Shaping a helical minibinder against a bacterial inclusion body protein

A surface made mostly of loops poses an awkward chemical problem. Exposed backbone groups and polar side chains need hydrogen-bond partners to replace the water a binder displaces, while the prolines and aromatic rings among them call for close nonpolar packing. Here a 76-residue helical minibinder faces such a site on an inclusion body protein from Pseudomonadota. All structures are modeled, so read every effect on binding as a prediction rather than a measurement.

Target sequence: MSEIIDVIINVDTDNLMKTYPNPSTDPSTPTAIGHNFAYMIAPTAYVKSGQATGDLSISADVGDTIRWRMNSMSGNTSYSADLMNLMRFSGTQVTSVVEGKLTEPQTPIPEGGLGSILLPPTYLCVPQYDFYLSADVVTSGTENYNVSFAVLYYHSGSINTLGYFVWDPTISAS

Starting binder sequence: SAFMLAYIASLYEKMSPEEQEKFLKMVEQSAEGLQVELDAAKSEEDRKRIFRDQMRPIARYAAWAAQKEEERRARQ

The two are predicted to dock like this:
């Protein structure tokens, strides 16, 4: 039975923008960065090594689907991190071509933010947007990918692109 | 390392002039942040690791760009 492996990538966009104040504004030539700006997390059963680091290695089987999501840790700046692509450079193609997916699942949230005060809590189902890149594992092997993403700033109806970035985590399939 | 830089240089020579220009700009922009990371490093071992980590995605981009140009020339 094929499985869905969710990988969450948390980007320290505040520190990233301080370290790289003049990044690329051309998405075809993103600025290369070190591994200390992204923290990649997957369910424990699929982690081969590097949980909560910038160089996560997951273990997947042929027939599995991998979904990559990105979050920005930008509480003081409101920067967004937008996952763009995973680029492959080996002669062995472990995954299919990545596709972007946008879904809007109905998600229960605490009504009125009262879960810490009210017992029992009540819930409101709301639509929440869920964007990810998806690929199927089609061949066994190990590949490093260049993960590219954008840092954006949305203000007053305007989207400002602050820069394009890339680094290279690892994926393994058997 | 000297091997990594030599490898990147060999790939650079295989790129089209347009890709070479884009690559040099990528390297320049990446180098700004790399210097900050290296200055903050607390050991020589950390400096080597930081350098390798940043050079690896650059080398992979270079390999992709060189392969793309090689494939284009093979169709002529």
């Amino acid at each position: 039975m094929s499985e869905i492996i969710d990988v969450i990538i948390n980007v320290d966009t505040d520190n990233l923008m301080k370290t790289y104040p003049n990044p690329s504004t051309d998405p075809s030539t993103p600025t290369a960065i070190g591994h200390n700006f992204a923290y990649m997390i997957a369910p424990t059963a699929y982690v081969k090594s590097g949980q909560a680091t910038g160089d996560l290695s997951i273990s997947a089987d042929v027939g599995d689907t991998i979904r990559w999501r990105m979050n920005s840790m930008s509480g003081n700046t409101s920067y967004s991190a937008d996952l763009m692509n995973l680029m492959r450079f080996s002669g062995t193609q472990v995954t299919s071509v990545v596709e972007g997916k946008l879904t809007e699942p109905q998600t229960p949230i605490p009504e009125g933010g009262l879960g810490s005060i009210l017992l029992p809590p009540t819930y409101l189902c709301v639509p929440q947007y869920d964007f990810y890149l998806s690929a199927d594992v089609v061949t066994s092997g190990t590949e490093n990918y260049n993960v590219s993403f954008a840092v954006l700033y949305y203000h007053s109806g305007s989207i400002n692109t602050l820069g394009y970035f890339v680094w290279d985590p690892t994926i393994s399939a058997s | 390392s000297a091997f990594m830089l030599a490898y990147i240089a060999s790939l650079y020579e295989k790129m089209s002039p347009e890709e070479q220009e884009k690559f040099l700009k990528m390297v320049e922009q990446s180098a700004e942040g790399l210097q900050v990371e290296l200055d903050a490093a607390k050991s020589e071992e950390d400096r080597k690791r930081i350098f390798r980590d940043q050079m690896r995605p650059i080398a992979r981009y270079a390999a992709w760009a060189a392969q793309k140009e090689e494939e284009r020339r093979a169709r002529q």

The binder meets the site with its second and third helices. Helix 2 lies along the target stretch from Thr19 to Phe37, and helix 3 shares part of that stretch while reaching target Phe89 and Asp168. Each design adds one mutation to the baseline, meaning the best design so far, and is compared with it.

What happens when E32Q turns a helix 2 carboxylate into an amide?

Result: A predicted gain, and Gln32 joins the baseline. Binder Glu32 hydrogen-bonds to target Asn22, whereas glutamine bonds to that residue's backbone and rests against both Asn22 and Tyr20 of the target. An amide can donate as well as accept hydrogen bonds, which may suit this loop better.

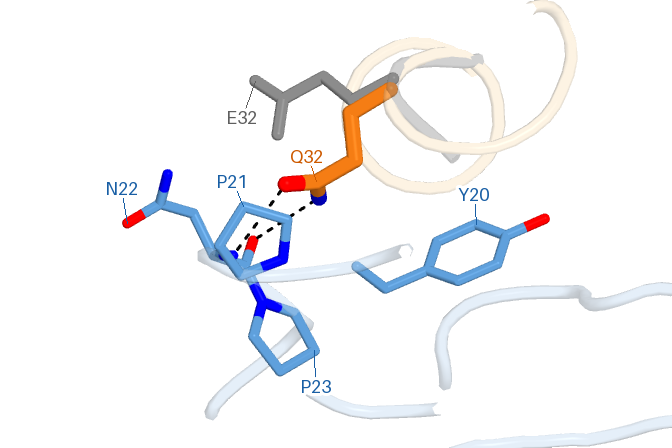
E32Q, with the old side chain in gray, the new one in orange, and target Tyr20, Pro21, Asn22 and Pro23 in blue. The close-ups each come from a single predicted structure, whose polar contacts are dashed; the description keeps to bonds found in a majority of the models.

How does P57H, in helix 3, affect the design?

Result: The calculation strongly disfavors it, and Pro57 stays. The binder's proline sits against target Trp167 and Asp168, but with histidine the binder cannot be placed reliably. The compact ring may fit a space too tight for imidazole.

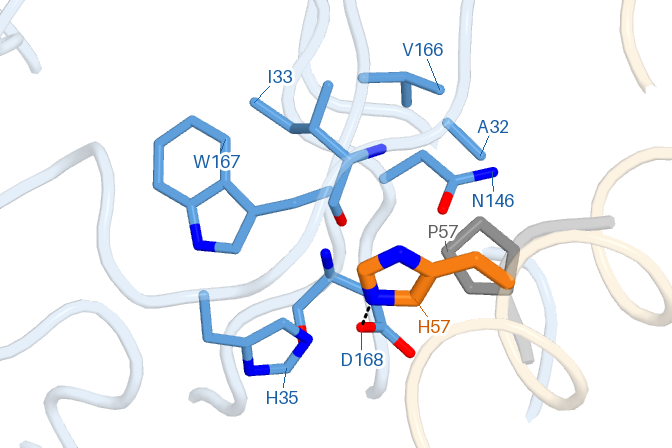
P57H among target residues including Ala32, Trp167 and Asp168.

What does D53H do in the same helix?

Result: Predicted affinity is essentially unchanged, so the baseline keeps Asp53. The binder's aspartate lies against target His35, and histidine preserves that contact while adding a hydrogen bond to it. The new bond may only repay the cost of displacing water.

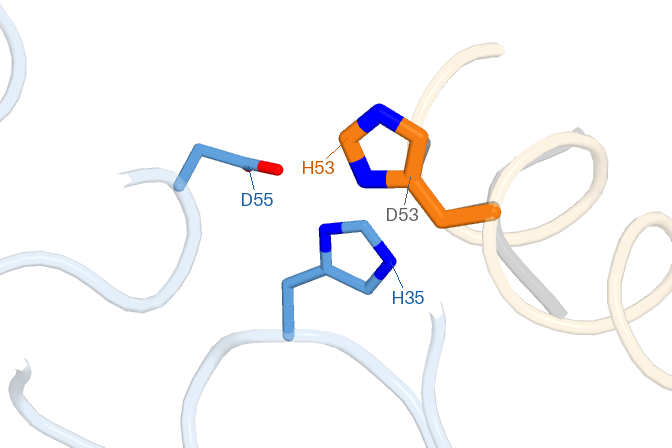
D53H beside target His35 and Asp55.

What follows when K22L swaps a helix 2 charge for a hydrocarbon?

Result: A large predicted loss, so Lys22 remains. The binder's lysine leans on target Thr29, which leucine only grazes. Binder Met26 and Tyr61 gain packing around target Pro30, but binder Gln29 and Ser30 lose theirs on target Ser24 and Ala32, and binder Gln32 loses its bond to the target backbone. This pattern suggests that helix 2 shifts along the loop.

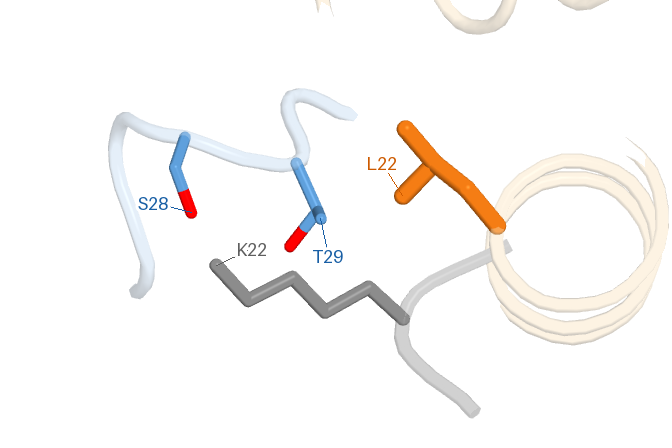
K22L near target Ser28 and Thr29.

How does the design respond to M26T, one turn further along?

Result: The mutation is expected to reduce affinity and is dropped. Binder Met26 brushes target Thr29, Pro30, Ala32 and Val166, while the shorter threonine stays near only Thr29 and Pro30. Binder Arg60 gains a hydrogen bond to target Asn146, but the binder loses packing at Lys22 and Ser30, along with the bond from its Gln32 to the target backbone. Threonine's branching is less suited to helices and may unsettle these neighbors.

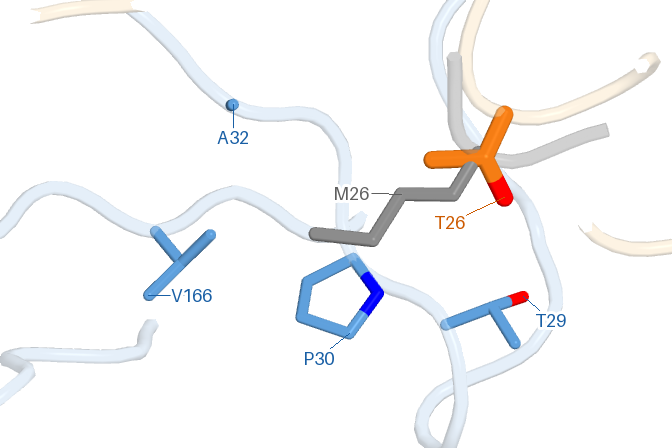
M26T with target Thr29, Pro30, Ala32 and Val166.

What is the effect of reversing a helix 3 charge with R56E?

Result: It is heavily disfavored by the calculation, and the baseline stands. Binder Arg56 lies against target Asp168 and forms a salt bridge with it. The glutamate design yields no dependable bound structure, plausibly because attraction gives way to repulsion between carboxylates.

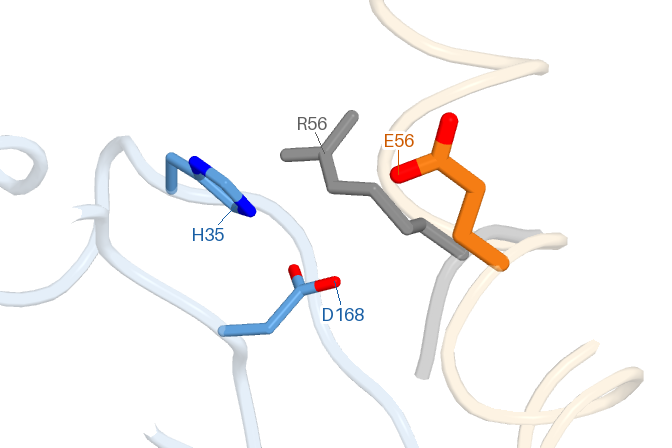
R56E beside target His35 and Asp168.

What happens when S30Y puts an aromatic ring on helix 2?

Result: Affinity is expected to fall sharply, so Ser30 is kept. The binder's serine nestles against target Ala32 and hydrogen-bonds to its backbone. With tyrosine, the binder's position becomes uncertain. Both side chains carry a hydroxyl, but tyrosine holds it much farther out, on a ring that probably lacks room here.

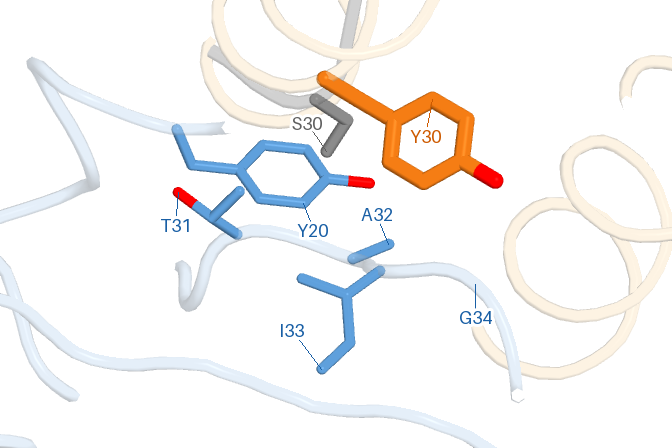
S30Y with target Tyr20 and the loop from Thr31 to Gly34.

How does G33K, which adds a side chain to helix 2, fare?

Result: The predicted loss is large, and Gly33 stays. The binder's glycine makes only faint contact with target Thr19 and Tyr20, and no convincing complex emerges with lysine. Glycine's value may lie in the space it leaves, letting the helix approach the target closely.

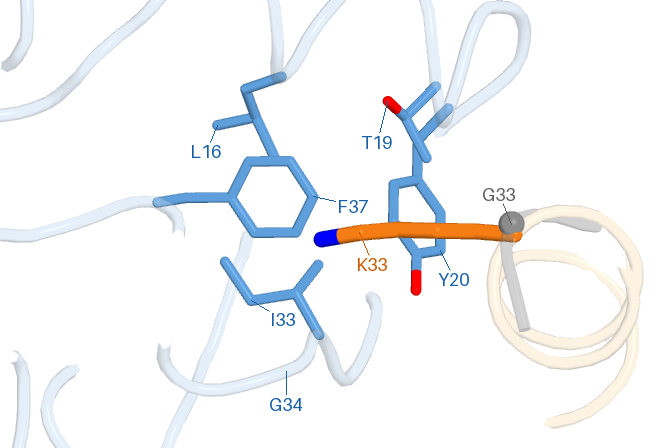
G33K laid onto the earlier design's pose, near target Thr19, Tyr20, Ile33 and Phe37.

What does the calculation make of tyrosine in helix 3, through R56Y?

Result: It strongly disfavors the mutation, and Arg56 is retained. Tyrosine cannot reproduce the arginine's salt bridge to target Asp168, and the model finds no trustworthy placement. Since an acidic and a neutral replacement both fare poorly, the positive charge itself probably matters.

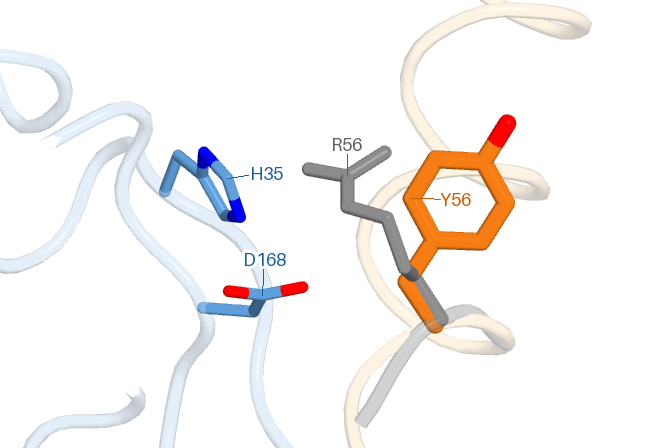
R56Y beside target His35 and Asp168.

What comes of E37S, a shorter polar residue in helix 2?

Result: A large predicted loss leaves Glu37 in place. This binder glutamate hydrogen-bonds to target Tyr20 and the backbone of target Gly34 while lying against target Phe37. The serine design has no well-defined binding arrangement, and serine is probably too short to span those partners.

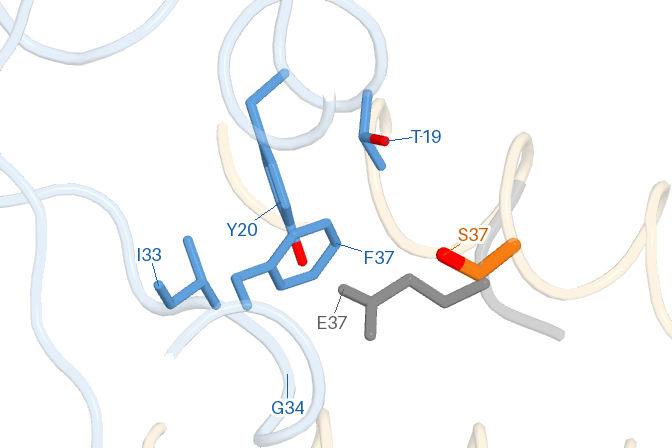
E37S among target residues including Tyr20, Gly34 and Phe37.

What difference does one extra carbon make in V36I, on helix 2?

Result: It is expected to reduce affinity greatly, so Val36 remains. Either side chain rests on target Thr19, so the local contact does not explain the outcome. Elsewhere, binder Gln29, Gln54 and Arg56 gain polar contacts with target Thr31, Gly34 and Asp55, respectively. However, binder Gln32 lets go of target Asn22, and binder Glu37 loses its bond to target Tyr20. The lost contacts may matter more than the new ones.

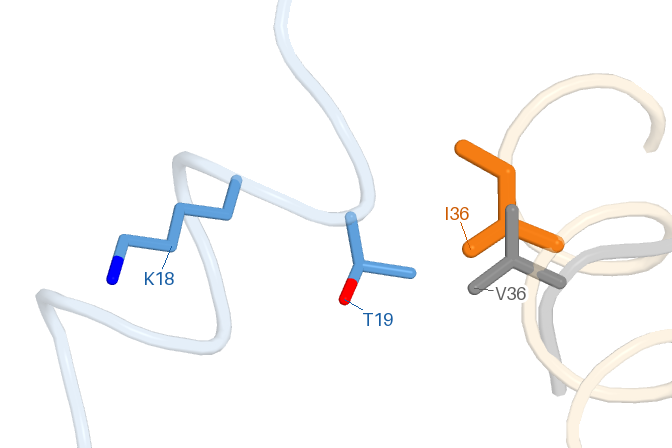
V36I next to target Lys18 and Thr19.

How does flexible methionine perform in S30M?

Result: The calculation disfavors it by a wide margin, and Ser30 again stays. Methionine lacks the serine's bond to the backbone of target Ala32 and only skims target Tyr20, Thr31 and Ala32. Binder Gln54 gains packing on target Gly34, but binder Lys22 and Gln32 lose their hold on target Thr29 and Asn22. Together with S30Y, this suggests that the position needs a small hydrogen-bonding residue.

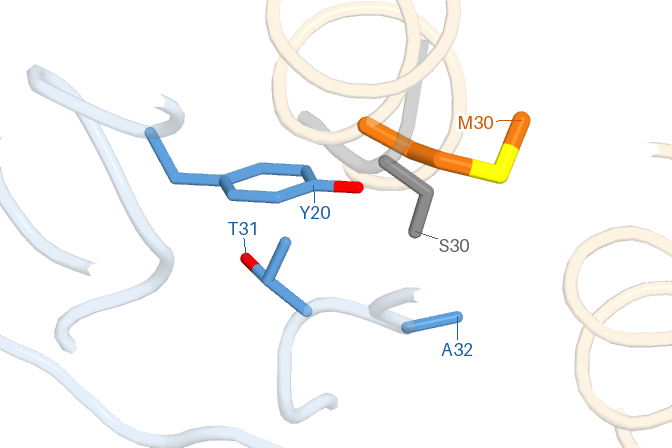
S30M with target Tyr20, Thr31 and Ala32.

What happens when Q32L exchanges the helix 2 amide for a nonpolar group?

Result: Predicted affinity drops steeply, so the baseline keeps Gln32. Glutamine lies against target Tyr20 and Asn22 and bonds to the latter's backbone, whereas the leucine design cannot be positioned with confidence. Leucine's side chain cannot hydrogen-bond as glutamate and glutamine do here, which is a likely reason.

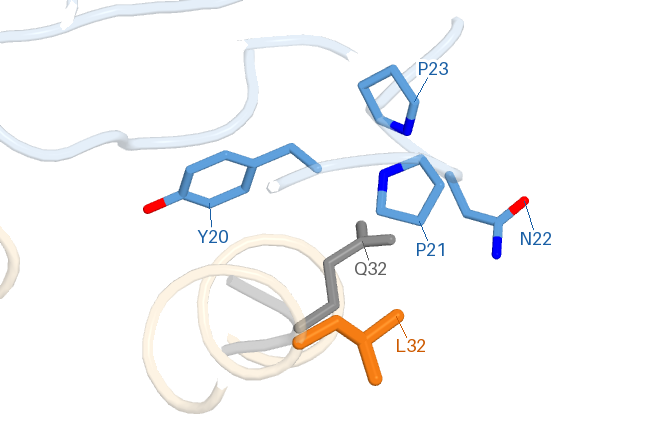
Q32L beside target Tyr20, Pro21, Asn22 and Pro23.

How does Q54H, bringing an imidazole to helix 3, affect the design?

Result: It is favored by the calculation, and His54 enters the baseline. Binder Gln54 hydrogen-bonds to target Tyr20 and the backbone of target Ala32. Histidine keeps the Tyr20 bond, bonds to the backbone of target Gly34 instead, and packs against target Tyr20 and Ile33. Binder Arg60 also gains a bond to target Asn146, while binder Ile58 loses contact with target Ala32. The ring may help by combining polar bonding with a flat packing surface.

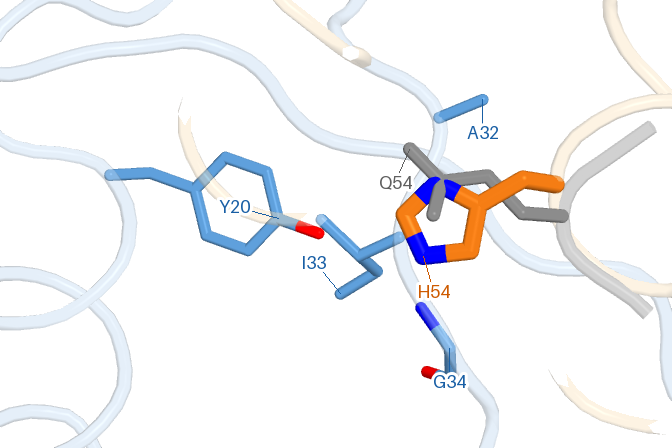
Q54H with target Tyr20, Ala32, Ile33 and Gly34.

What does an aromatic residue do in K22F, on helix 2?

Result: It brings a large predicted loss and is not kept. In this baseline, binder Lys22 only brushes target Asp26, Ser28 and Thr29, yet phenylalanine leaves the complex poorly defined. Such light contacts explain little. Since leucine is also disfavored, this polar edge of the target may prefer a flexible, charged neighbor.

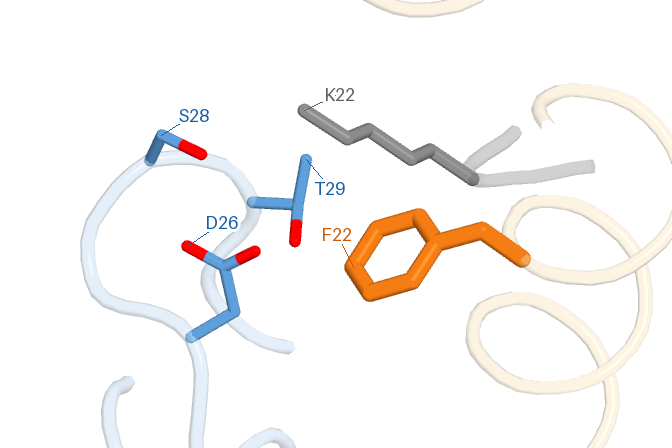
K22F near target Asp26, Ser28 and Thr29.

What follows from shortening a helix 2 side chain with Q29S?

Result: The mutation is expected to enhance affinity, and Ser29 joins the baseline. Binder Gln29 rests on target Pro23 and Ser24. Serine keeps the Pro23 contact and both touches and hydrogen-bonds to target Thr31. Binder Ile58 regains target Ala32, although binder His54 loses its bond to target Gly34 and binder Arg60 loses packing on target Asp168. The short side chain may let the helix settle more snugly against the loop.

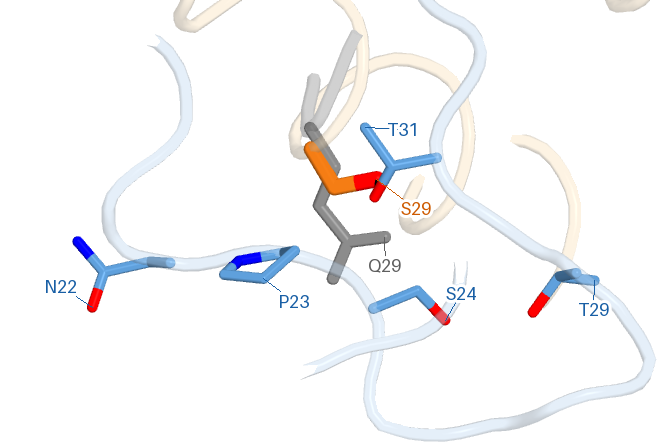
Q29S among target residues including Pro23, Ser24 and Thr31.

The best design overall carries E32Q, Q54H and Q29S, and the calculation favors it strongly over the starting binder.

Final binder sequence: SAFMLAYIASLYEKMSPEEQEKFLKMVESSAQGLQVELDAAKSEEDRKRIFRDHMRPIARYAAWAAQKEEERRARQ

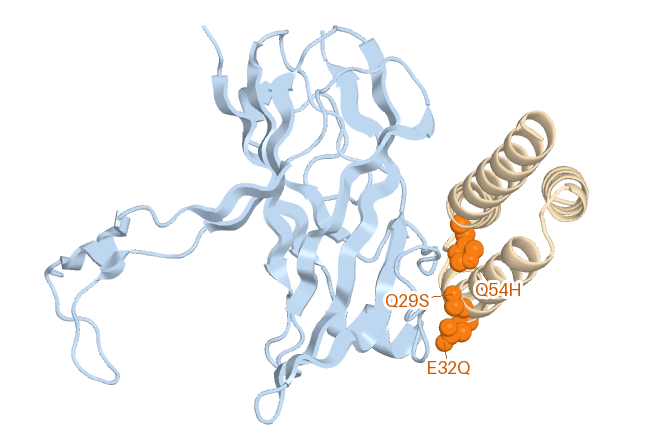
The final complex, with the target in pale blue, the binder in pale orange, and the side chains changed by Q29S, E32Q and Q54H as orange spheres.

On helix 2, the predictions favor polar side chains sized to their partners. Small hydroxyl residues at binder positions 29 and 30 bond to target Thr31 and the backbone of target Ala32. An amide at binder position 32 reaches the backbone of target Asn22, and the longer binder Glu37 links target Tyr20, Gly34 and Phe37. The calculation also prefers to keep the binder's Lys22, Met26, Gly33 and Val36, modest though their contacts look.

On helix 3, the predictions favor a histidine ring at binder position 54 against target Tyr20, a compact proline at 57, and a positive charge at 56 facing target Asp168. Binder Arg60 also pairs with Asp168 and rests on target Phe89, while binder Ile58 and Tyr61 cover target Ala32 and Thr29, though no mutation tests these positions. Binder position 53 accepts aspartate or histidine about equally. The changes to avoid in the binder, as far as the predictions go, are added bulk at 30, 33, 36 or 57, hydrophobic replacements at 22 or 32, shorter side chains at 26 or 37, and loss of the positive charge at 56.